# Varying a nanobody against phosphocarrier protein NPr

The target is phosphocarrier protein NPr: MDKVIRRMEIVNEKGLHARAAAKLVEVVEGFDARAEVSCNGQSASGDSIMGLLMLAAAKGTTIDVEVVGPDATPLAEAVSALVADRFGESM

The starting nanobody, numbered sequentially along its chain: EVQLVESGGGLVQPGGSLTLSCAASGFTRSDYLMAWYRQAPGKKRELVAAILPSGITLYMDSVKGRFTISRDNAKNSVYLQMNSLRAEDTAVYYCARRRSRRGRSPSWGQGTLVTVSS

Backbone model:
Amino acid sequence: MDKVIRRMEIVNEKGLHARAAAKLVEVVEGFDARAEVSCNGQSASGDSIMGLLMLAAAKGTTIDVEVVGPDATPLAEAVSALVADRFGESM
Amino acid sequence: EVQLVESGGGLVQPGGSLTLSCAASGFTRSDYLMAWYRQAPGKKRELVAAILPSGITLYMDSVKGRFTISRDNAKNSVYLQMNSLRAEDTAVYYCARRRSRRGRSPSWGQGTLVTVSS
């Protein structure tokens, strides 16, 4: 059972808003692993758009992403890449 | 059912380029995540690049800026353009299709060998 924990900073202007959350869910659902996203003592499943929105992770927020499953490493890498790419947003 | 066939591998000198192709047959739609993985001798298979159903591309740090993943839905094909190749890029490269729904195993191709050596 592989488990990976990655800490990353939200760097896009709008933060983890609806479109960003949808892209994160799209990444998570593409791997055989489960992700839990946490910040400020709250957590949400990486496959729940509503849960992710409730985190209210704005630009500058540090989030922890815990990934468990056979694809834990590639999923953690994919999530890190998405966040660093500003969820594909220009700003 | 779903078949993935990688091609384009070979021997190339450091600094060189190769284009890998992944031809998909069976049921292929743009609503799947497609990815390239690689496995070097004695190492675990690792993600290299992915293209999401939305069209967003993702790259591991080790290849960012050198590799480009793309998709041609008309040809049911996914490509990996590899530039500025290095010895550490030597590996068997695999194309993978993943469903957007959790709980299903990925579809894998048979792999294509890339050797970067002088």

Every structure and outcome here comes from computational prediction, and none is measured.

## Step 1: L52I

With L52I, the binder likely ranks above the starting design, and this variant becomes the working design. In CDR2, Ile52 rests against the target's Glu26 and Val27, just as leucine does, so the contacts alone don't explain the gain.

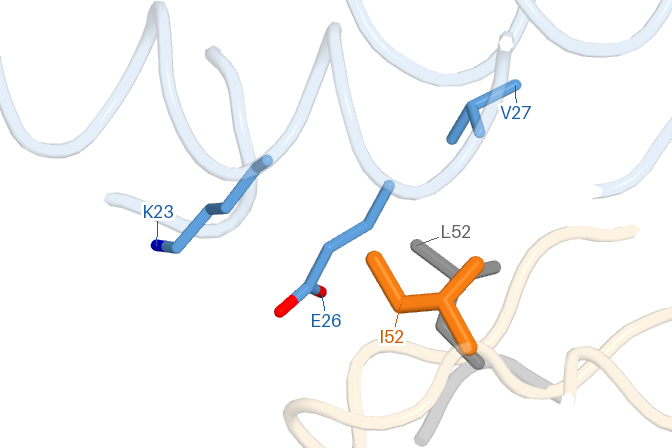
L52I, with the old side chain in gray, the new one in orange, and target residues Lys23, Glu26 and Val27 in blue. Throughout, dashed lines are the polar contacts of just the one model drawn; some don't hold up in repeat predictions, and the text doesn't count them.

## Step 2: L58F

L58F probably makes a far worse binder. Leu58 in CDR2 lies against the target's Ala81 and Leu82, while the phenylalanine variant has no reliable predicted pose. A rigid ring may fit poorly on this helical surface, and leucine stays.

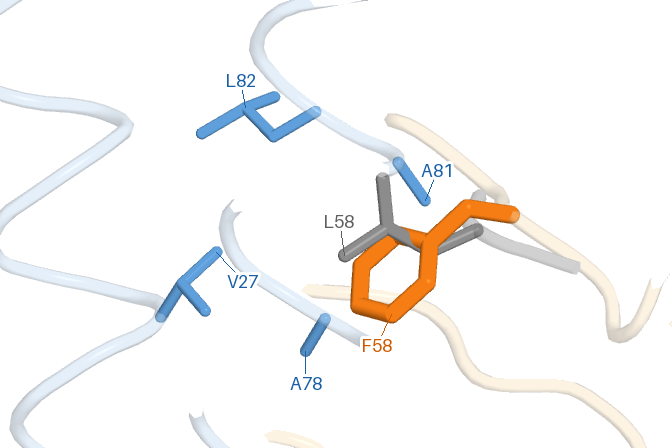
L58F beside target residues Val27, Ala78, Ala81 and Leu82.

## Step 3: L58Y

Relative to the working design, L58Y is predicted to strongly disfavor complex formation. Leucine's packing on the target's Ala81 and Leu82 again gives way to an uncertain pose. Adding a hydroxyl brings no rescue, which points to the ring as the likely problem.

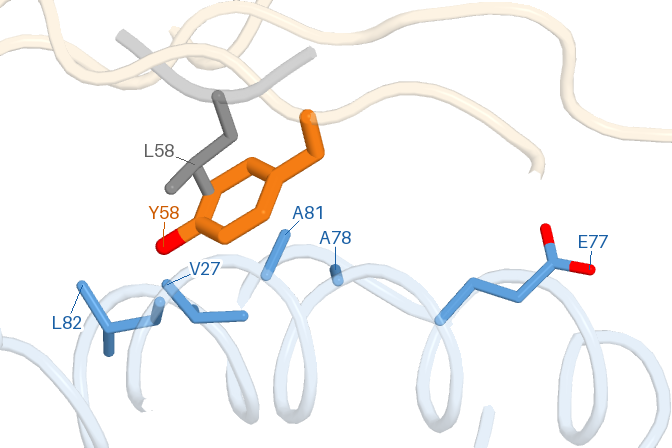
L58Y beside target residues Val27, Glu77, Ala78, Ala81 and Leu82.

## Step 4: I52E

Introduced into the binder, I52E severely compromises predicted affinity. Ile52 touches the target's Glu26 and Val27, but the glutamate variant cannot be placed with confidence. Repulsion from the negatively charged Glu26 is a plausible cause.

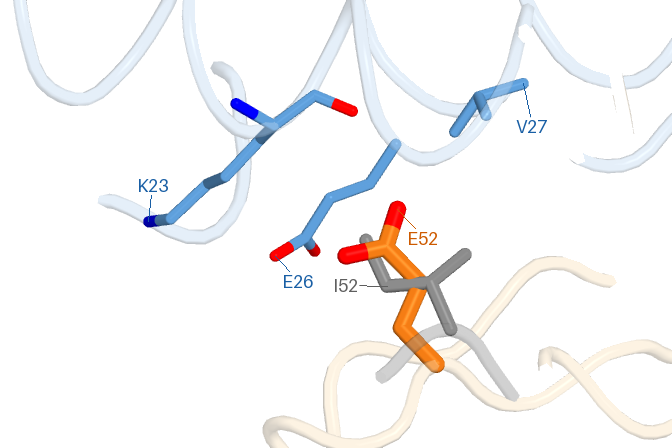
The I52E variant laid onto the earlier pose, with target residues Lys23, Glu26 and Val27.

## Step 5: L33I

Carrying L33I, the binder is expected to bind far worse than the working design. Leu33 in CDR1 covers the target's Gly30 and Phe31, where a helix runs into a loop. Isoleucine leaves the docking uncertain despite being similarly sized and hydrophobic, so shape seems to matter.

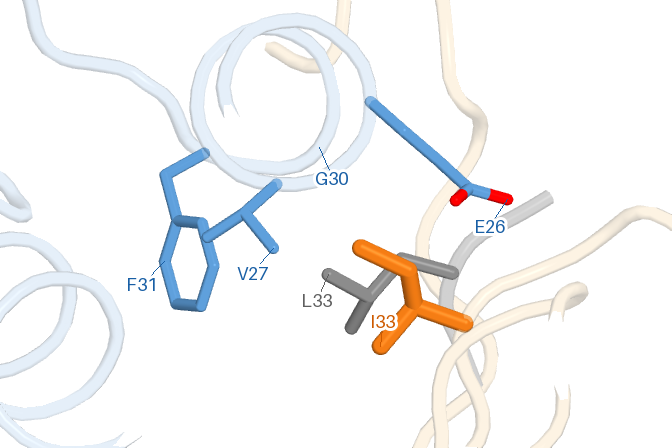
L33I near target residues Glu26, Val27, Gly30 and Phe31.

## Step 6: L33W

With L33W, the binder likely ranks far below the working design. No dependable arrangement replaces leucine's fit against the target's Gly30 and Phe31. Glycine lets a partner approach closely, and tryptophan may be too bulky for that spacing.

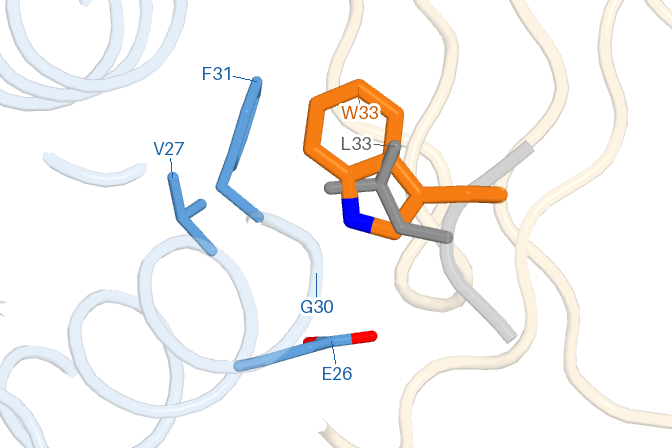
L33W near target residues Glu26, Val27, Gly30 and Phe31.

## Step 7: I52H

I52H probably yields a much poorer binder. Isoleucine sits on the target's Glu26 and Val27, whereas histidine leaves the complex without a trustworthy pose. Its broad polar ring may not fit the space. The working design still carries only L52I.

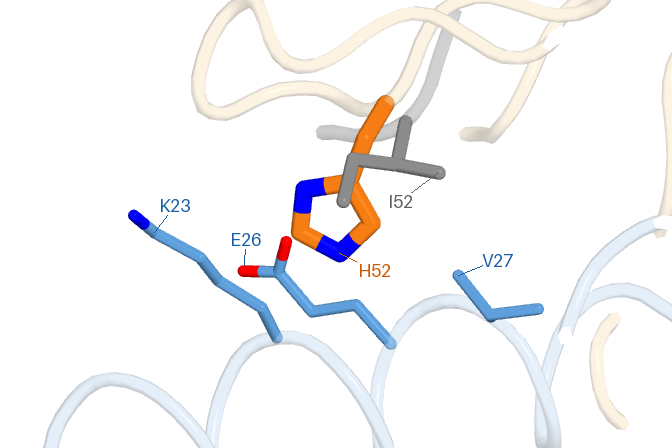
The I52H variant laid onto the earlier pose, with target residues Lys23, Glu26 and Val27.

## Step 8: I56Y

Relative to the working design, I56Y is predicted to strongly favor complex formation, and it is carried forward. Ile56 in CDR2 contacts only the target's Lys23. Tyrosine keeps that contact, reaches the target's Leu82 and Gly88, and hydrogen bonds to its Asp85. The ring offers a wide packing surface with a polar tip, which seems to suit this mixed patch.

Elsewhere, the binder's framework Tyr37 gains contact with target Pro74, while binder Leu58 loses its packing on target Ala81 and Leu82.

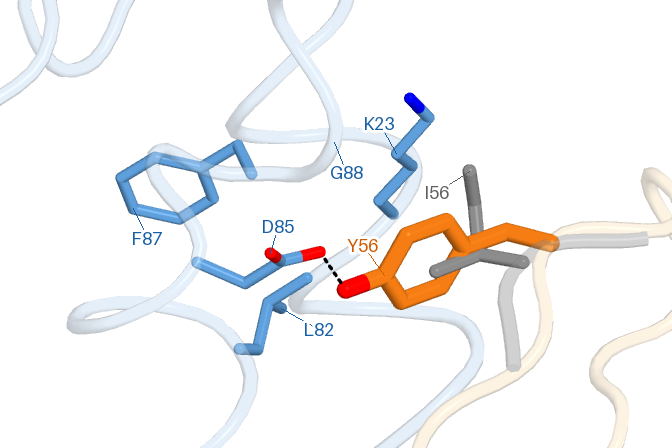
I56Y among target residues Lys23, Leu82, Asp85, Phe87 and Gly88.

## Step 9: L33I

Introduced into the binder that now has Tyr56, L33I again sharply lowers predicted affinity. Leu33 here meets the target's Val27 as well as Gly30 and Phe31, and the isoleucine variant has no convincing pose. Branching next to the backbone apparently suits this position in neither background.

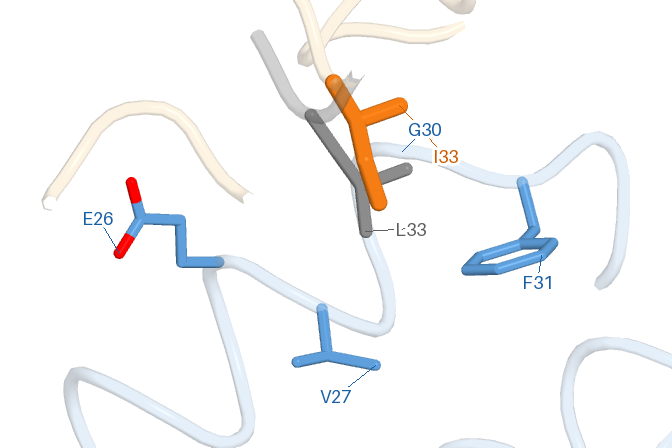
L33I with target residues Glu26, Val27, Gly30 and Phe31.

## Step 10: Y59R

Carrying Y59R, the binder is expected to bind much more weakly than the working design. Tyr59 in CDR2 only grazes the target's Ala81, and arginine finds no lasting partner on the target. Binder Tyr37 also loses target Pro74. The effect may be indirect, with Tyr59 helping to position its neighbors.

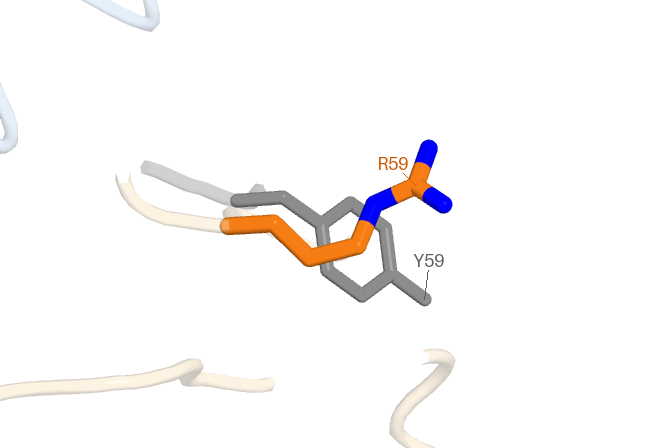
Y59R, with no target residue close enough to be drawn.

## Step 11: L33Q

With L33Q, the binder likely ranks far below the working design. Glutamine trades leucine's packing on the target's Val27, Gly30 and Phe31 for a hydrogen bond to the backbone of its Glu26.

The binder's Leu58, Arg98 and Arg99 gain contacts, but its framework loses others: Tyr37 and Leu47 part from target Pro74, and Met60 from target Glu77. A polar bond appears to be a poor substitute for leucine's hydrophobic fit.

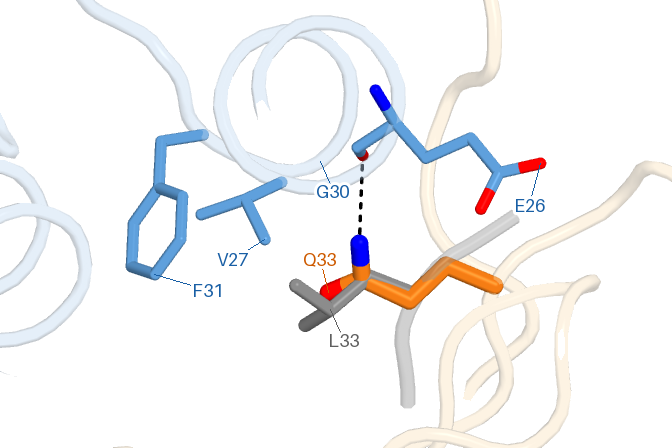
L33Q near target residues Glu26, Val27, Gly30 and Phe31.

## Step 12: S105E

S105E is probably a large setback for binding, going by the prediction. Ser105 in CDR3 brushes the target's Asp32, and glutamate makes no consistent target contact. Negative charge near this acidic loop may be unwelcome, even though binder Arg104 gains a salt bridge to Asp32.

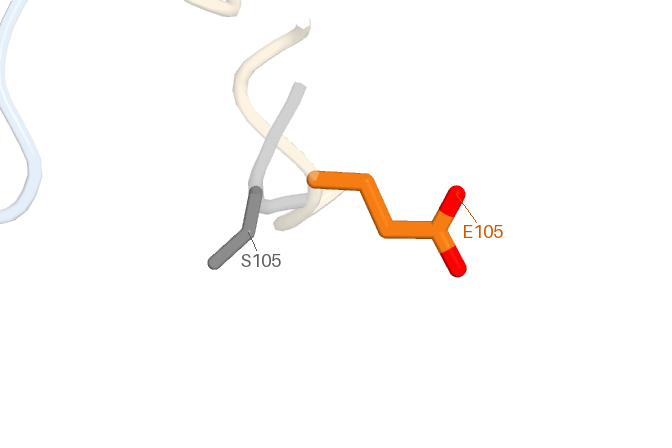
S105E, with the old binder laid onto the new pose and no target residue close enough to be drawn.

## Step 13: G103D

Relative to the working design, G103D is predicted to disfavor complex formation. Neither glycine nor aspartate at this CDR3 position stays in touch with the target, so the contacts offer no explanation. Added negative charge or reduced loop flexibility could be responsible. The working design keeps just L52I and I56Y.

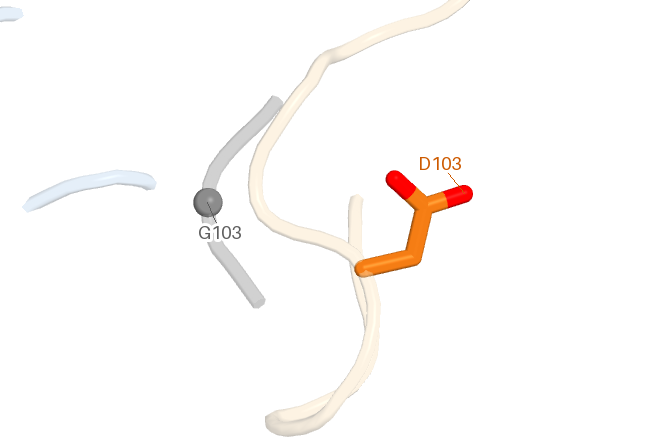
G103D, with the old binder laid onto the new pose and no target residue near enough to show.

## Step 14: I52T

Introduced into the binder, I52T improves predicted affinity and joins the working design. Ile52 lies against the target's Lys23, Glu26 and Val27. Threonine concentrates on Glu26, both packing against it and hydrogen bonding to it. In CDR3, Arg98 gains a backbone-to-backbone hydrogen bond with target Asp32, and Pro106 settles against the same residue.

Position 52 seems to prefer a compact side chain branched near the backbone, as isoleucine and threonine are and leucine, glutamate and histidine are not. Threonine also offers a hydroxyl to its acidic neighbor.

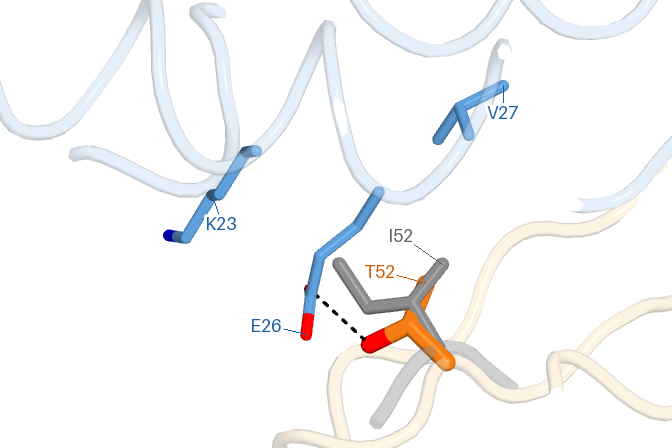
I52T beside target residues Lys23, Glu26 and Val27.

## Step 15: S100K

Carrying S100K, the binder is expected to bind far worse than the working design. Ser100 in CDR3 nestles against the target's Asp32 and hydrogen bonds to it. Lysine could in principle pair with that aspartate, yet it only skims target Glu29.

The binder also loses the Arg98 backbone bond and Pro106 packing at target Asp32, along with Arg99's salt bridge to target Glu29. The long side chain may push the loop out of place.

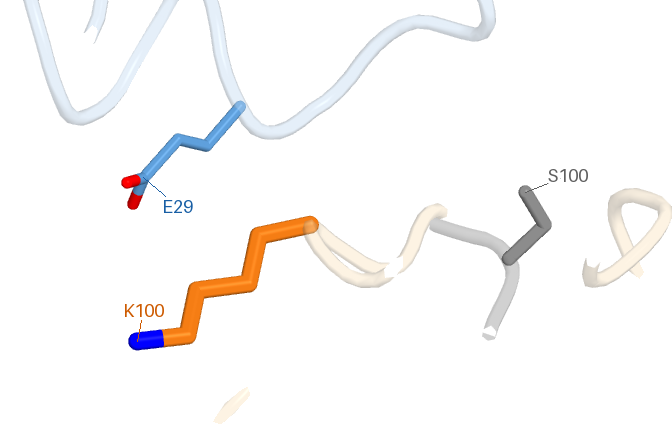
S100K near target residue Glu29, with the old binder laid onto the new pose.

## Step 16: S100P

With S100P, the binder likely ranks alongside the working design, which keeps serine. Proline gives up the hydrogen bond to the target's Asp32 but still rests against it. Taken with the lysine result, this suggests that a compact fit matters more here than the bond itself.

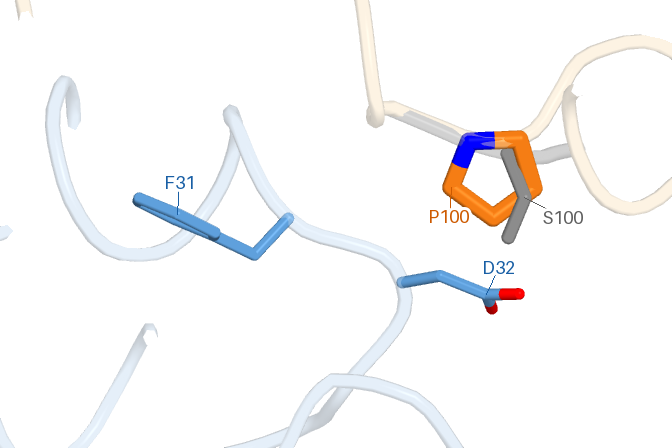
S100P beside target residues Phe31 and Asp32.

## What NPr wants from a binder

The best design of the series carries L52T and I56Y, and its predicted binding is far better than the start's.

Its sequence: EVQLVESGGGLVQPGGSLTLSCAASGFTRSDYLMAWYRQAPGKKRELVAAITPSGYTLYMDSVKGRFTISRDNAKNSVYLQMNSLRAEDTAVYYCARRRSRRGRSPSWGQGTLVTVSS

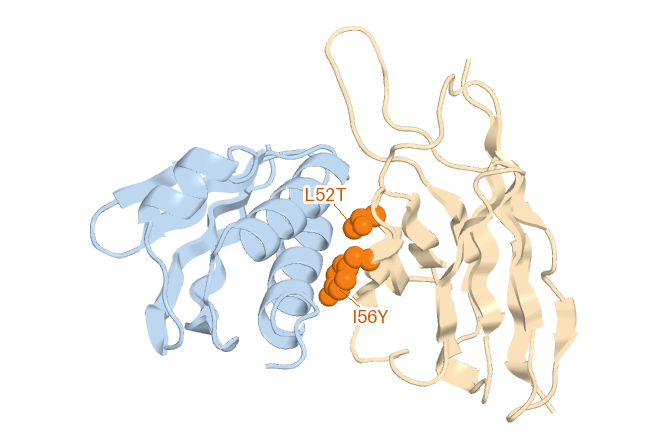
The final complex, with the target in pale blue, the binder in pale orange, and the side chains from L52T and I56Y as orange spheres.

The predictions favor a binder that pairs well-shaped hydrophobic packing with polar partners for NPr's acidic residues. Leucine is preferred at binder position 33, over target Val27, Gly30 and Phe31, and at position 58, against target Ala78. Framework Tyr37, Leu47 and Met60 extend the packing along the target's Pro74 to Ala78 stretch, though none was varied.

In CDR2, the predictions favor a small, branched hydrogen bond donor at 52, which joins Pro53 and Ser54 around target Glu26. They also favor tyrosine at 56, spanning target Lys23, Leu82, Asp85 and Gly88. In CDR3, Arg98 and Arg99 form modelled salt bridges with target Asp71 and Glu29 respectively, while a compact serine or proline at 100 fits against target Asp32.

The predictions disfavor aromatic rings at binder position 58, glutamate or histidine at 52, lysine at 100, and isoleucine, tryptophan or glutamine at 33. They also argue against acidic residues at 103 and 105 and arginine at 59, even though these positions have little or no direct contact with NPr.